Designing an antibody Fv against a LytTR family regulator

The target is a LytTR family transcriptional regulator DNA-binding domain-containing protein from Phocaeicola plebeius.

Target (residues written without a prefix): MGNLRVLHSNHIGYFKYISTKKSWEIALTDGSFVRLKGNLRAKNLCAYNDRFIQIHQSYIINIQYLCMIQNNHCIMYPPFHHIYELCISQKYKRELTAYFYQF

Starting Fv (heavy chain H: and light chain L:, each numbered sequentially): VH: QVQLQQSGPGLVKPSQTLSLTCGISGDSITSPYTAWNWLRQSPSRGLEWLGRTIYFSSWINDYAVSMKSRITINPDTSRNQFSLQLNSVTPEDTAVYYCAREHIKKTETGYEPEMVWGRGTLVTVSS VL: QSVLTQPPSASGTPGQRVTISCSGSSSLSDHPVINWYQQVPGKPPKLLIYYTSKRPSGVSDRFSGSKSGTSASLAISGLQSEDEADYYCEAFDLSIRTTVFGGGTKLTVL

Modelled complex:
């Protein structure tokens, strides 16, 4: 996947799985979206950088931008502070709670 | 199309609470991708962000660190408005206060921000 | 302490290109996003540049933004009399976990 190889991790806010396209999409700090090839899976993306943490079957966040967790929502720093879809599913809740308490 | 109507007193005595209201027409206060901000502007301190409220299935408030001990932003869905309360004011709180709608439009290629500001309300803190 | 520093004034003649700087420290290096606002006297600020270099719909392409290291720049080409206004940069400052504005630059068109 050429686009992921050239992107610096500090420009990546989160990944969203697009079920109709069967692929992951990156939300970047410049407000743009970048679609990845359909053969990439969540574990491949999380292996790219230890700051990429899966919170939901359809969402992976860059914790560099994580501001707080409230009511199972990941509230992000600007420019991602409007993004309301970053909900934590029960499968991933325990891991993120432990990470949040480390800070 | 979206308009913000500000209201509230223009004169407040020191140590009292400043209260302002921002009414919204042309949009719902629970609209997704939308943050409802309060800011202020004075000659001595310039432009300052005070805080915001956002609806993510429940209300999420975020305040400037310097203001956290004195500020409350209250959304009111039944009246489609949001208010600012600032406690224990001093003359340094004299400013023009603005409410602002900060919205992002999601497109196929990315996010496109838009802003709508209220007209501003001068609040003078004086005995 | 992270403070966004702008020159208090700038000037140019019609048709010229003017740049307005916005200097920070680690806050600009750590967060890649700078926004710019234009304020005509007596009116509220208006969003001019977002995501460092992008323009909202309805903003002239004479306005452009850029960032390098701890410094950001707003450029106005083909200067016009209606560009006479105050200009503010804005960024999220991670060290104090809040949004901050520069002190503003008064642009005079001679």
């Amino acid at each position: 996947m050429g686009n992921l190889r050239v992107l610096h991790s500090n420009h990546i806010g989160y990944f969203k799985y697009i079920s109709t396209k069967k692929s992951w999409e990156i939300a970047l700090t410049d407000g743009s979206f970048v679609r990845l090839k359909g053969n990439l899976r969540a574990k491949n993306l999380c292996a790219y950088n230890d700051r990429f943490i899966q919170i939901h079957q359809s969402y992976i966040i860059n914790i560099q931008y994580l501001c707080m967790i409230q009511n199972n929502h990941c509230i992000m720093y600007p420019p991602f502070h409007h993004i309301y879809e970053l909900c934590i599913s029960q499968k991933y809740k325990r891991e993120l709670t432990a990470y949040f308490y480390q800070f | 199309q979206v308009q913000l109507q500000q209201s509230g007193p223009g004169l407040v005595k020191p140590s009292q609470t400043l209260s302002l209201t921002c009414g919204i027409s042309g949009d719902s206060i629970t609209s997704p991708y939308t943050a409802w901000n309060w800011l202020r502007q004075s000659p001595s301190r310039g432009l300052e962000w005070l805080g915001r409220t956002i609806y993510f299935s429940s209300w999420i408030n975020d305040y400037a660190v310097s203001m956290k001990s004195r500020i409350t932003i209250n959304p009111d869905t039944s009246r489609n408005q949001f208010s600012l309360q600032l406690n224990s004011v001093t003359p340094e709180d004299t400013a023009v206060y603005y409410c602002a709608r900060e919205h992002i439009k999601k497109t196929e290629t990315g996010y496109e921000p838009e802003m709508v500001w209220g007209r501003g309300t001068l609040v003078t803190v004086s005995s | 302490q992270s403070v966004l520093t702008q020159p208090p004034s700038a000037s140019g003649t019609p048709g010229q290109r003017v740049t307005i700087s916005c200097s920070g420290s680690s806050s600009l290096s750590d967060h890649p996003v700078i926004n710019w606002y234009q304020q005509v006297p007596g009116k509220p600020p208006k969003l001019l540049i977002y995501y460092t270099s992008k323009r909202p719909s309805g903003v002239s392409d004479r306005f452009s933004g850029s960032k390098s290291g701890t410094s950001a720049s707003l450029a106005i080409s083909g200067l016009q009399s209606e560009d006479e206004a105050d200009y503010y940069c804005e960024a999220f400052d991670l060290s104090i976990r809040t949004t901050v504005f520069g002190g503003g630059t008064k642009l005079t068109v001679l």

None of these binders has been made or assayed, so all structures and effects on binding are predictions.

1. How does the swap L:Thr52Asn, in CDR-L2, compare with the starting design? Result: It ranks better and is carried forward. Neither threonine nor asparagine holds a steady contact with the target. Elsewhere, H:Trp59 gains a backbone hydrogen bond to Gln70, so the benefit may be indirect.

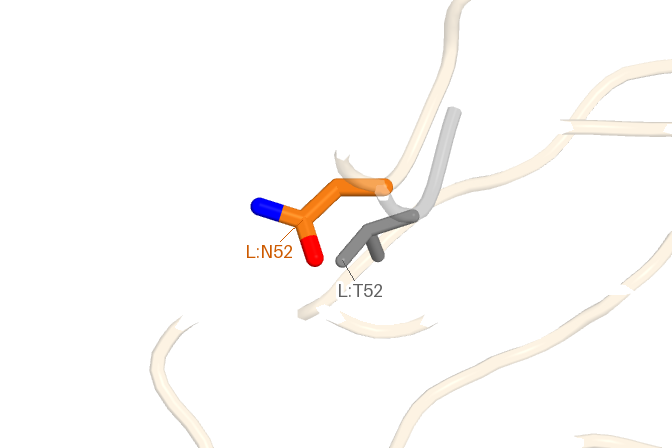
L:Thr52Asn, with the old side chain gray and the new one orange; target residues, blue in close-ups, are too distant to appear here. In every panel, a dashed line is a polar contact in that particular model; only those that persist from model to model count as bonds in the text.

2. What does H:Ile104Arg do in CDR-H3? Result: It is expected to hurt greatly and is dropped. Arginine rests against His82 as isoleucine did, but H:Phe56 loses His82, and H:Tyr33 loses Glu85 while gaining a backbone hydrogen bond to Tyr84. A long, charged side chain may unsettle its neighbors here.

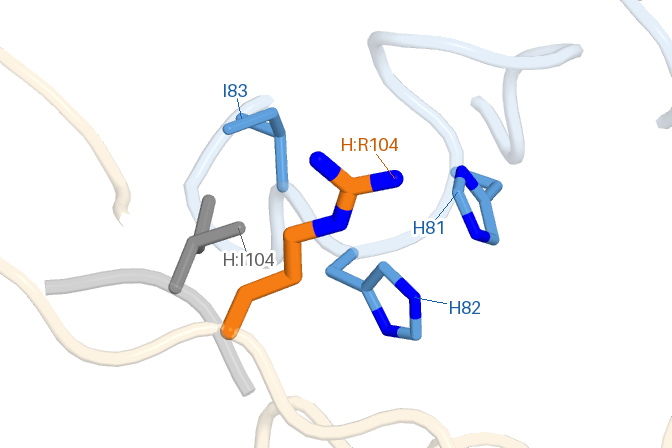
H:Ile104Arg with target His81, His82 and Ile83.

3. How does H:Ser58Glu fare in CDR-H2? Result: The swap is predicted to be harmless but no improvement, so serine stays. Serine hydrogen-bonds to Asn71, whereas the longer glutamate bonds to Gln70 and lies against both residues. H:Trp59 loses its own bond to Gln70, suggesting an even trade.

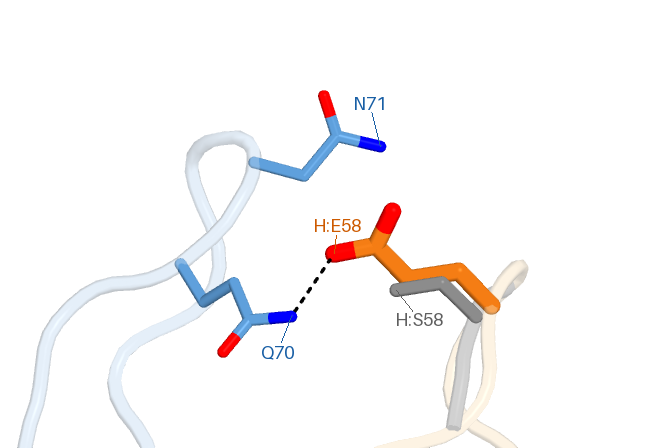
H:Ser58Glu with target Gln70 and Asn71.

4. What follows from pairing H:Lys106Arg in CDR-H3 with L:Arg97Lys in CDR-L3? Result: The calculation favors this variant, which becomes the best design so far. H:Lys106 formed a salt bridge with Glu85; arginine forms one with Glu25, still lying against Phe33 and near the like-charged Lys16. Either residue at L:97 contacts Tyr77. Arginine's broad charged group may suit Glu25, but neither swap is tested alone.

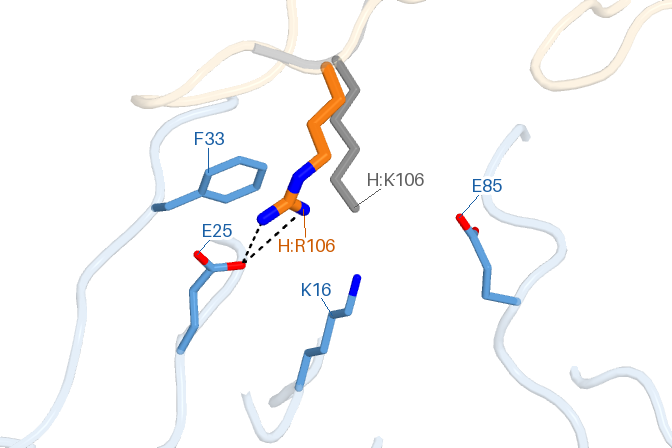
H:Lys106Arg with target Lys16, Glu25, Phe33 and Glu85.

5. What is the effect of L:His31Gly in CDR-L1? Result: The ranking hardly moves, and the swap is not kept. Histidine had no steady contact, while glycine makes a backbone hydrogen bond to Thr29 and L:Val33 gains contact with Asp30. Glycine's flexibility may let the loop approach, though without a clear predicted gain.

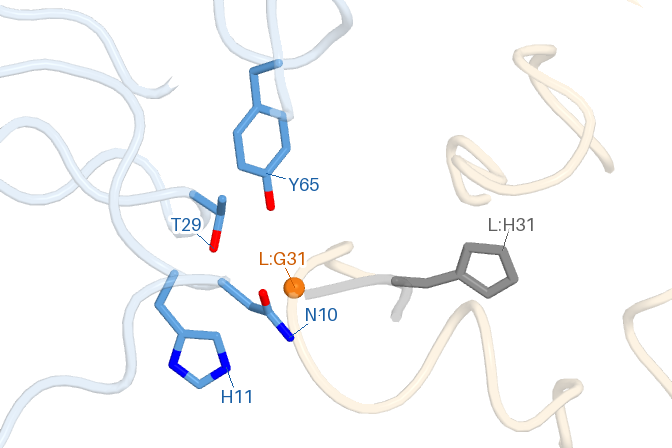
L:His31Gly, the old binder overlaid on the new pose, with target Asn10, His11, Thr29 and Tyr65.

6. How do H:Arg106Gly and L:Lys97Leu fare together? Result: The variant ranks far worse and is discarded. Glycine has no side chain to bridge to Glu25 or cover Phe33, and H:Tyr33 stops packing against Glu85. L:Ser29 gains a backbone hydrogen bond to Asn10. Since leucine preserves the Tyr77 contact, the missing arginine is the likelier cause.

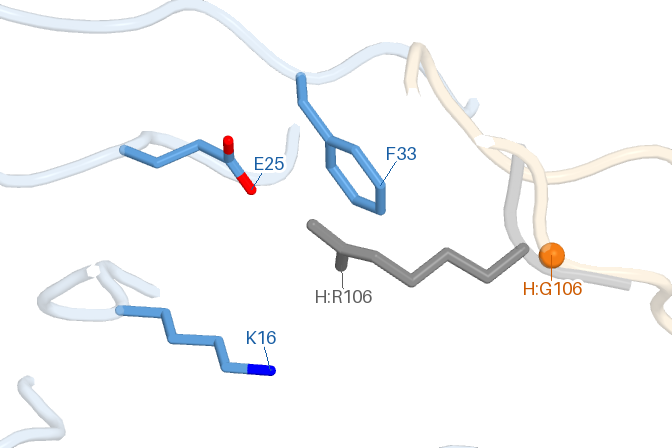
H:Arg106Gly with target Lys16, Glu25 and Phe33.

7. What happens with H:Ile54Phe and H:Ile60Val in CDR-H2, plus L:Val33Pro in CDR-L1? Result: The variant ranks about level and is set aside. Phenylalanine trades His81 for Ile75, the shorter valine keeps Met68 and Ile75 but loses Gln70, and proline trades Thr29 for Pro79. The hydrogen bond to Asn71 passes from H:Ser58 to H:Ser57. These hydrophobic swaps seem mostly to redistribute contacts.

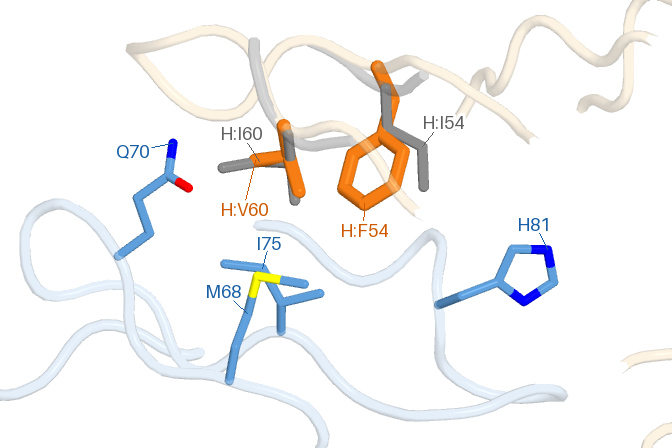
H:Ile60Val and H:Ile54Phe with target Met68, Gln70, Ile75 and His81.

8. How does H:Pro32Arg in CDR-H1 combine with H:Ile54Phe and L:His31Gly? Result: The calculation disfavors the set, and none is kept. Arginine retains proline's contact with Tyr84, phenylalanine again leaves His81 for Ile75, and glycine again bonds to Thr29. The contacts do not explain the decline. Losing proline's rigidity could matter, but that swap is not isolated.

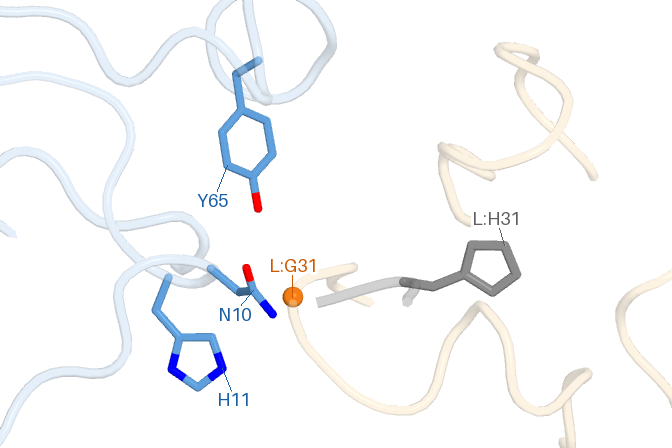
L:His31Gly, the old binder overlaid on the new pose, with target Asn10, His11 and Tyr65.

9. What comes of H:Ala35Gln, H:Arg52Leu and H:Arg106Ile, one in each heavy-chain CDR? Result: Together they are predicted to be very harmful and are dropped. Glutamine reaches His81, which alanine only grazed, but leucine gives up H:Arg52's contact there. Isoleucine holds neither Glu25 nor Phe33, and CDR-H1 loses contacts with Tyr84 and Glu85. New light-chain hydrogen bonds to Asn10 and Gln64 apparently cannot compensate.

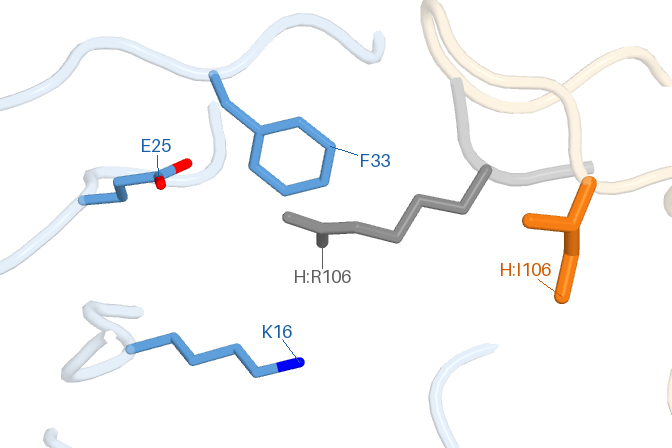
H:Arg106Ile with target Lys16, Glu25 and Phe33.

10. How does a variant with H:Asn61Val in CDR-H2 and H:Glu102Thr and H:Tyr111Val in CDR-H3 rank? Result: It ranks far worse and is discarded. No reliable bound arrangement emerges, so new contacts cannot be read. H:Asn61 had only brushed Met68, but H:Glu102 hydrogen-bonded to His81 and His82, and H:Tyr111 bonded to Tyr14 and Gly31 while lying against Phe33 and Ile83. Shortening both well-connected residues may remove too much support.

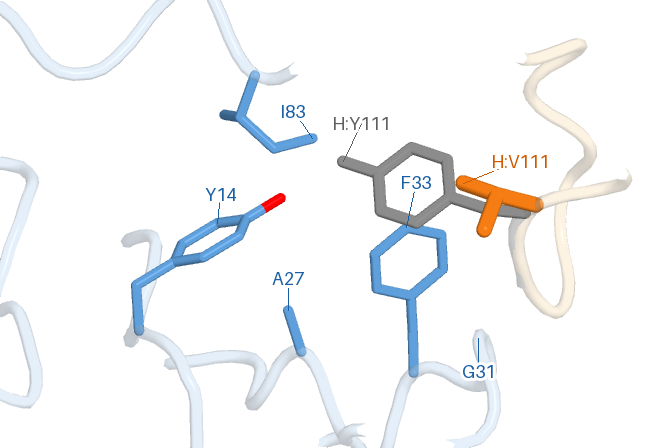
H:Tyr111Val with target Tyr14, Ala27, Gly31, Phe33 and Ile83.

11. What happens when H:Ile104Thr joins L:His31Gly and L:Val33Pro? Result: The combination is expected to help and becomes the best design so far. The smaller, polar threonine keeps the His82 contact, glycine adds its backbone bond to Thr29, and proline touches Pro79 as well as Thr29. H:Tyr111 gains His82 and L:Tyr51 gains Pro79, while H:Pro32 loses Tyr84 and H:Glu102 stops packing against His82. Both light-chain swaps appeared in neutral variants, so threonine or the combination may be responsible.

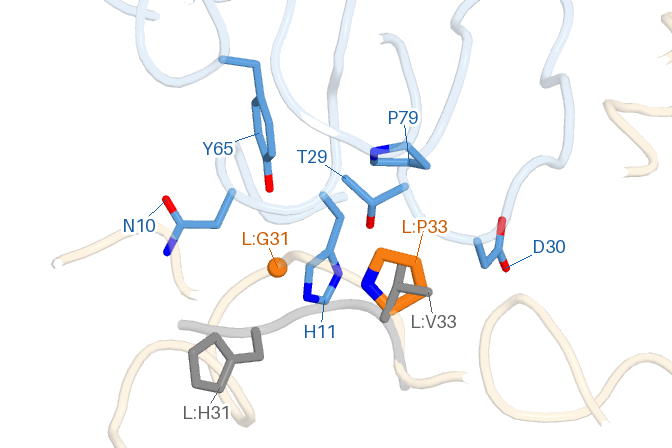
L:Val33Pro and L:His31Gly with target Asn10, His11, Thr29, Asp30, Tyr65 and Pro79.

12. What do H:Arg106Ile, H:Tyr111Leu and L:Gly31Met do together? Result: They are expected to hurt and are not kept. Isoleucine touches Phe33 but cannot form the Glu25 salt bridge. Leucine keeps Gly31 and Phe33 and reaches Phe80, yet loses Tyr14, His82 and Ile83. Methionine loses the Thr29 bond. Each swap gives up a polar interaction, so any could contribute.

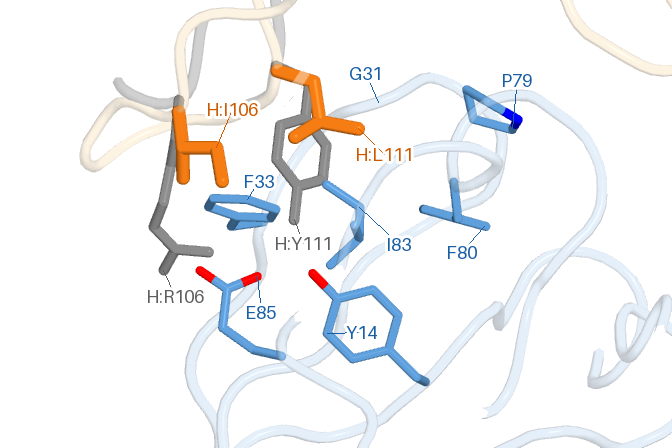
H:Tyr111Leu and H:Arg106Ile with target Tyr14, Gly31, Phe33, Pro79, Phe80, Ile83 and Glu85.

13. How does H:Tyr111Val fare alone? Result: It ranks worse, so tyrosine stays. Valine preserves the backbone hydrogen bond to Gly31 and the Phe33 contact, but has no hydroxyl for Tyr14 and falls short of His82 and Ile83. Other heavy-chain residues pick up His82, while H:Phe56 loses Ile83 and H:Tyr33 loses Glu85. The site probably needs tyrosine's reach, its hydroxyl, or both.

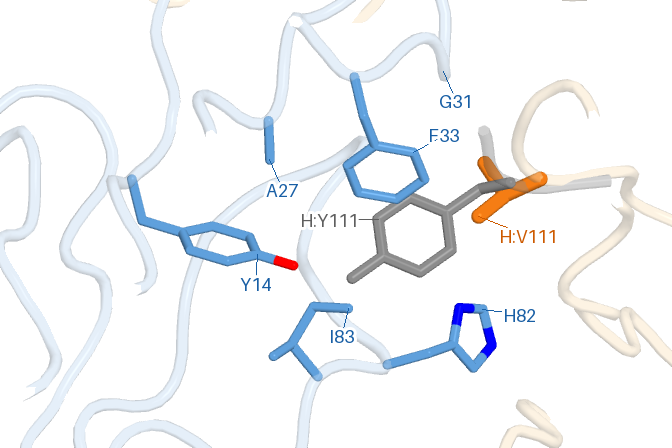
H:Tyr111Val with target Tyr14, Ala27, Gly31, Phe33, His82 and Ile83.

14. What does H:Tyr33Met do in CDR-H1? Result: It is predicted to be harmless, with no gain, and is not adopted. Tyrosine hydrogen-bonded to and lay against Tyr84 and Glu85; methionine settles against His82 instead. New bonds from H:Ser57 to Tyr84 and H:Thr104 to His82 may compensate. Losing H:Tyr33's hold on Glu85 therefore seems insufficient to explain the earlier declines.

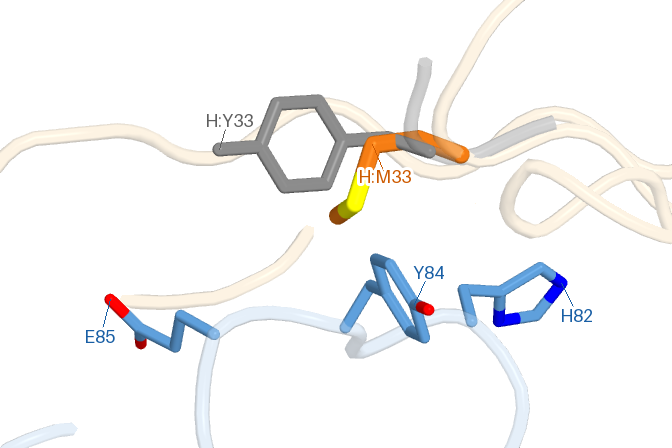
H:Tyr33Met with target His82, Tyr84 and Glu85.

15. How do H:Thr104Leu, H:Arg106Lys and L:Pro33Val fare as a set? Result: The calculation strongly disfavors them, and they are dropped. Leucine still touches His82, and valine keeps Thr29 while trading Pro79 for Asp30. Lysine, despite its charge, holds no steady contact, and H:Glu102 shifts its packing from His81 to His82. The lost salt bridge and extra bulk at H:104 are plausible causes that cannot be separated here.

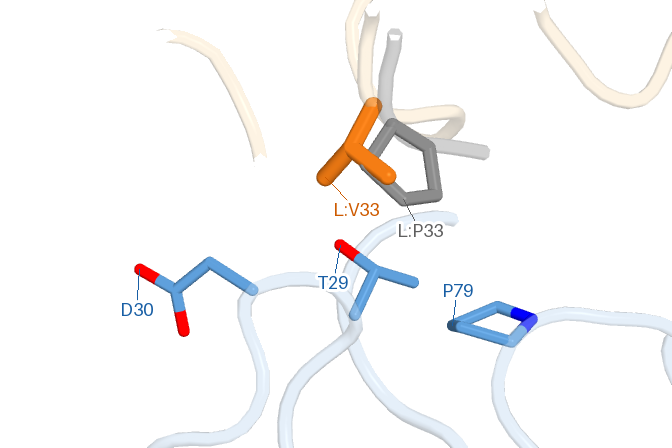
L:Pro33Val with target Thr29, Asp30 and Pro79.

16. What follows from H:Glu108Gln and H:Tyr111Met in CDR-H3, with L:Pro32Gln in CDR-L1? Result: This variant ranks worse and is set aside. H:Gln108 loses glutamate's faint contact with Phe33, while L:Gln32 bonds to the Pro78 backbone where proline only skimmed Tyr65. Methionine keeps Gly31 and Phe33 but loses Tyr14, His82 and Ile83. That repeats the valine pattern, making the missing tyrosine the likeliest cause.

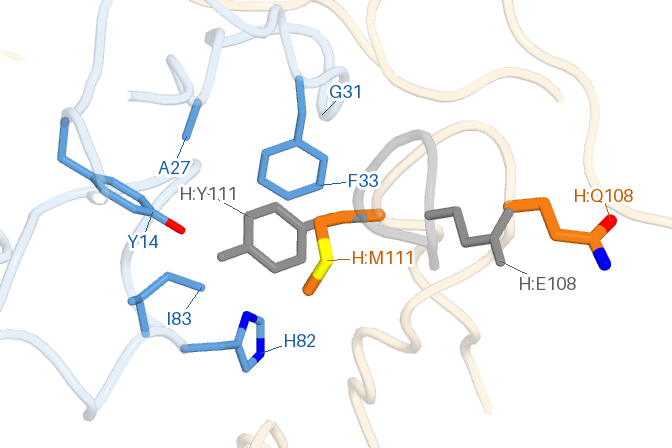
H:Tyr111Met and H:Glu108Gln with target Tyr14, Ala27, Gly31, Phe33, His82 and Ile83.

17. What do H:Ile54Asn and H:Phe56Trp do in CDR-H2? Result: They are expected to make little difference and are not kept. Asparagine only grazes His81, where isoleucine lay against it. Tryptophan covers the same Ile75, His82, Ile83 and Tyr84 as phenylalanine. This largely hydrophobic patch seems to accept either aromatic side chain.

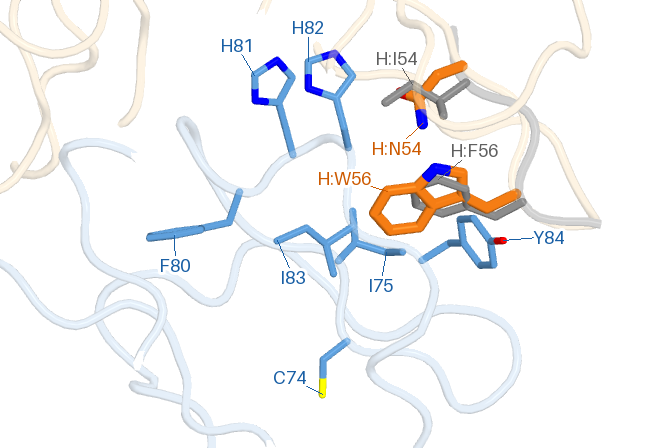
H:Phe56Trp and H:Ile54Asn with target Cys74, Ile75, Phe80, His81, His82, Ile83 and Tyr84.

The best design overall is variant 11, which ranks far better than the start and has a confidently predicted interface. It carries H:Ile104Thr, H:Lys106Arg, L:His31Gly, L:Val33Pro, L:Thr52Asn and L:Arg97Lys.

Final Fv: VH: QVQLQQSGPGLVKPSQTLSLTCGISGDSITSPYTAWNWLRQSPSRGLEWLGRTIYFSSWINDYAVSMKSRITINPDTSRNQFSLQLNSVTPEDTAVYYCAREHTKRTETGYEPEMVWGRGTLVTVSS VL: QSVLTQPPSASGTPGQRVTISCSGSSSLSDGPPINWYQQVPGKPPKLLIYYNSKRPSGVSDRFSGSKSGTSASLAISGLQSEDEADYYCEAFDLSIKTTVFGGGTKLTVL

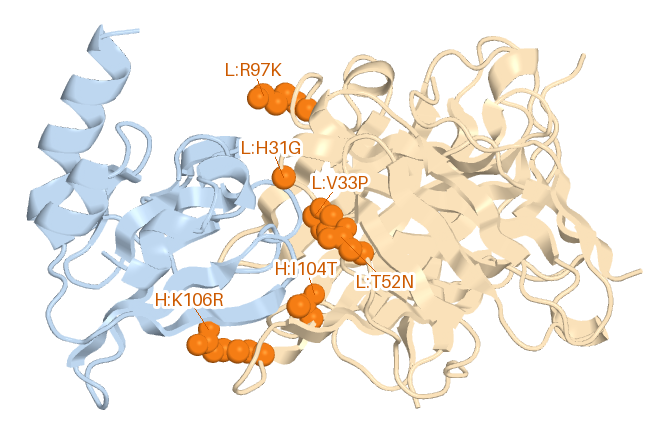
The final complex, target pale blue and binder pale orange, with side chains that differ from the start as orange spheres.

What does this target want from a binder? The predictions favor a CDR-H3 with tyrosine at H:111, bonding to Tyr14 and covering Phe33, His82 and Ile83, and arginine at H:106, pairing with Glu25. They favor a compact residue such as threonine at H:104, against His82. H:Glu102 and H:Arg52 both engage His81 and appear worth keeping, though neither was changed alone.

In CDR-H2, the modelled interface suits an aromatic residue at H:56 and a branched hydrophobic one at H:60, both against Ile75. In the light chain, the calculation favors asparagine at L:52 and, in combination with H:Thr104, glycine at L:31 and proline at L:33 beside Thr29 and Pro79. H:33, H:54 and H:58 appear more tolerant.

The predictions argue against arginine and possibly leucine at H:104, aliphatic replacements for H:Tyr111, and giving up H:Arg106. Added contacts alone do not ensure a predicted gain, especially when they come at the expense of these CDR-H3 interactions.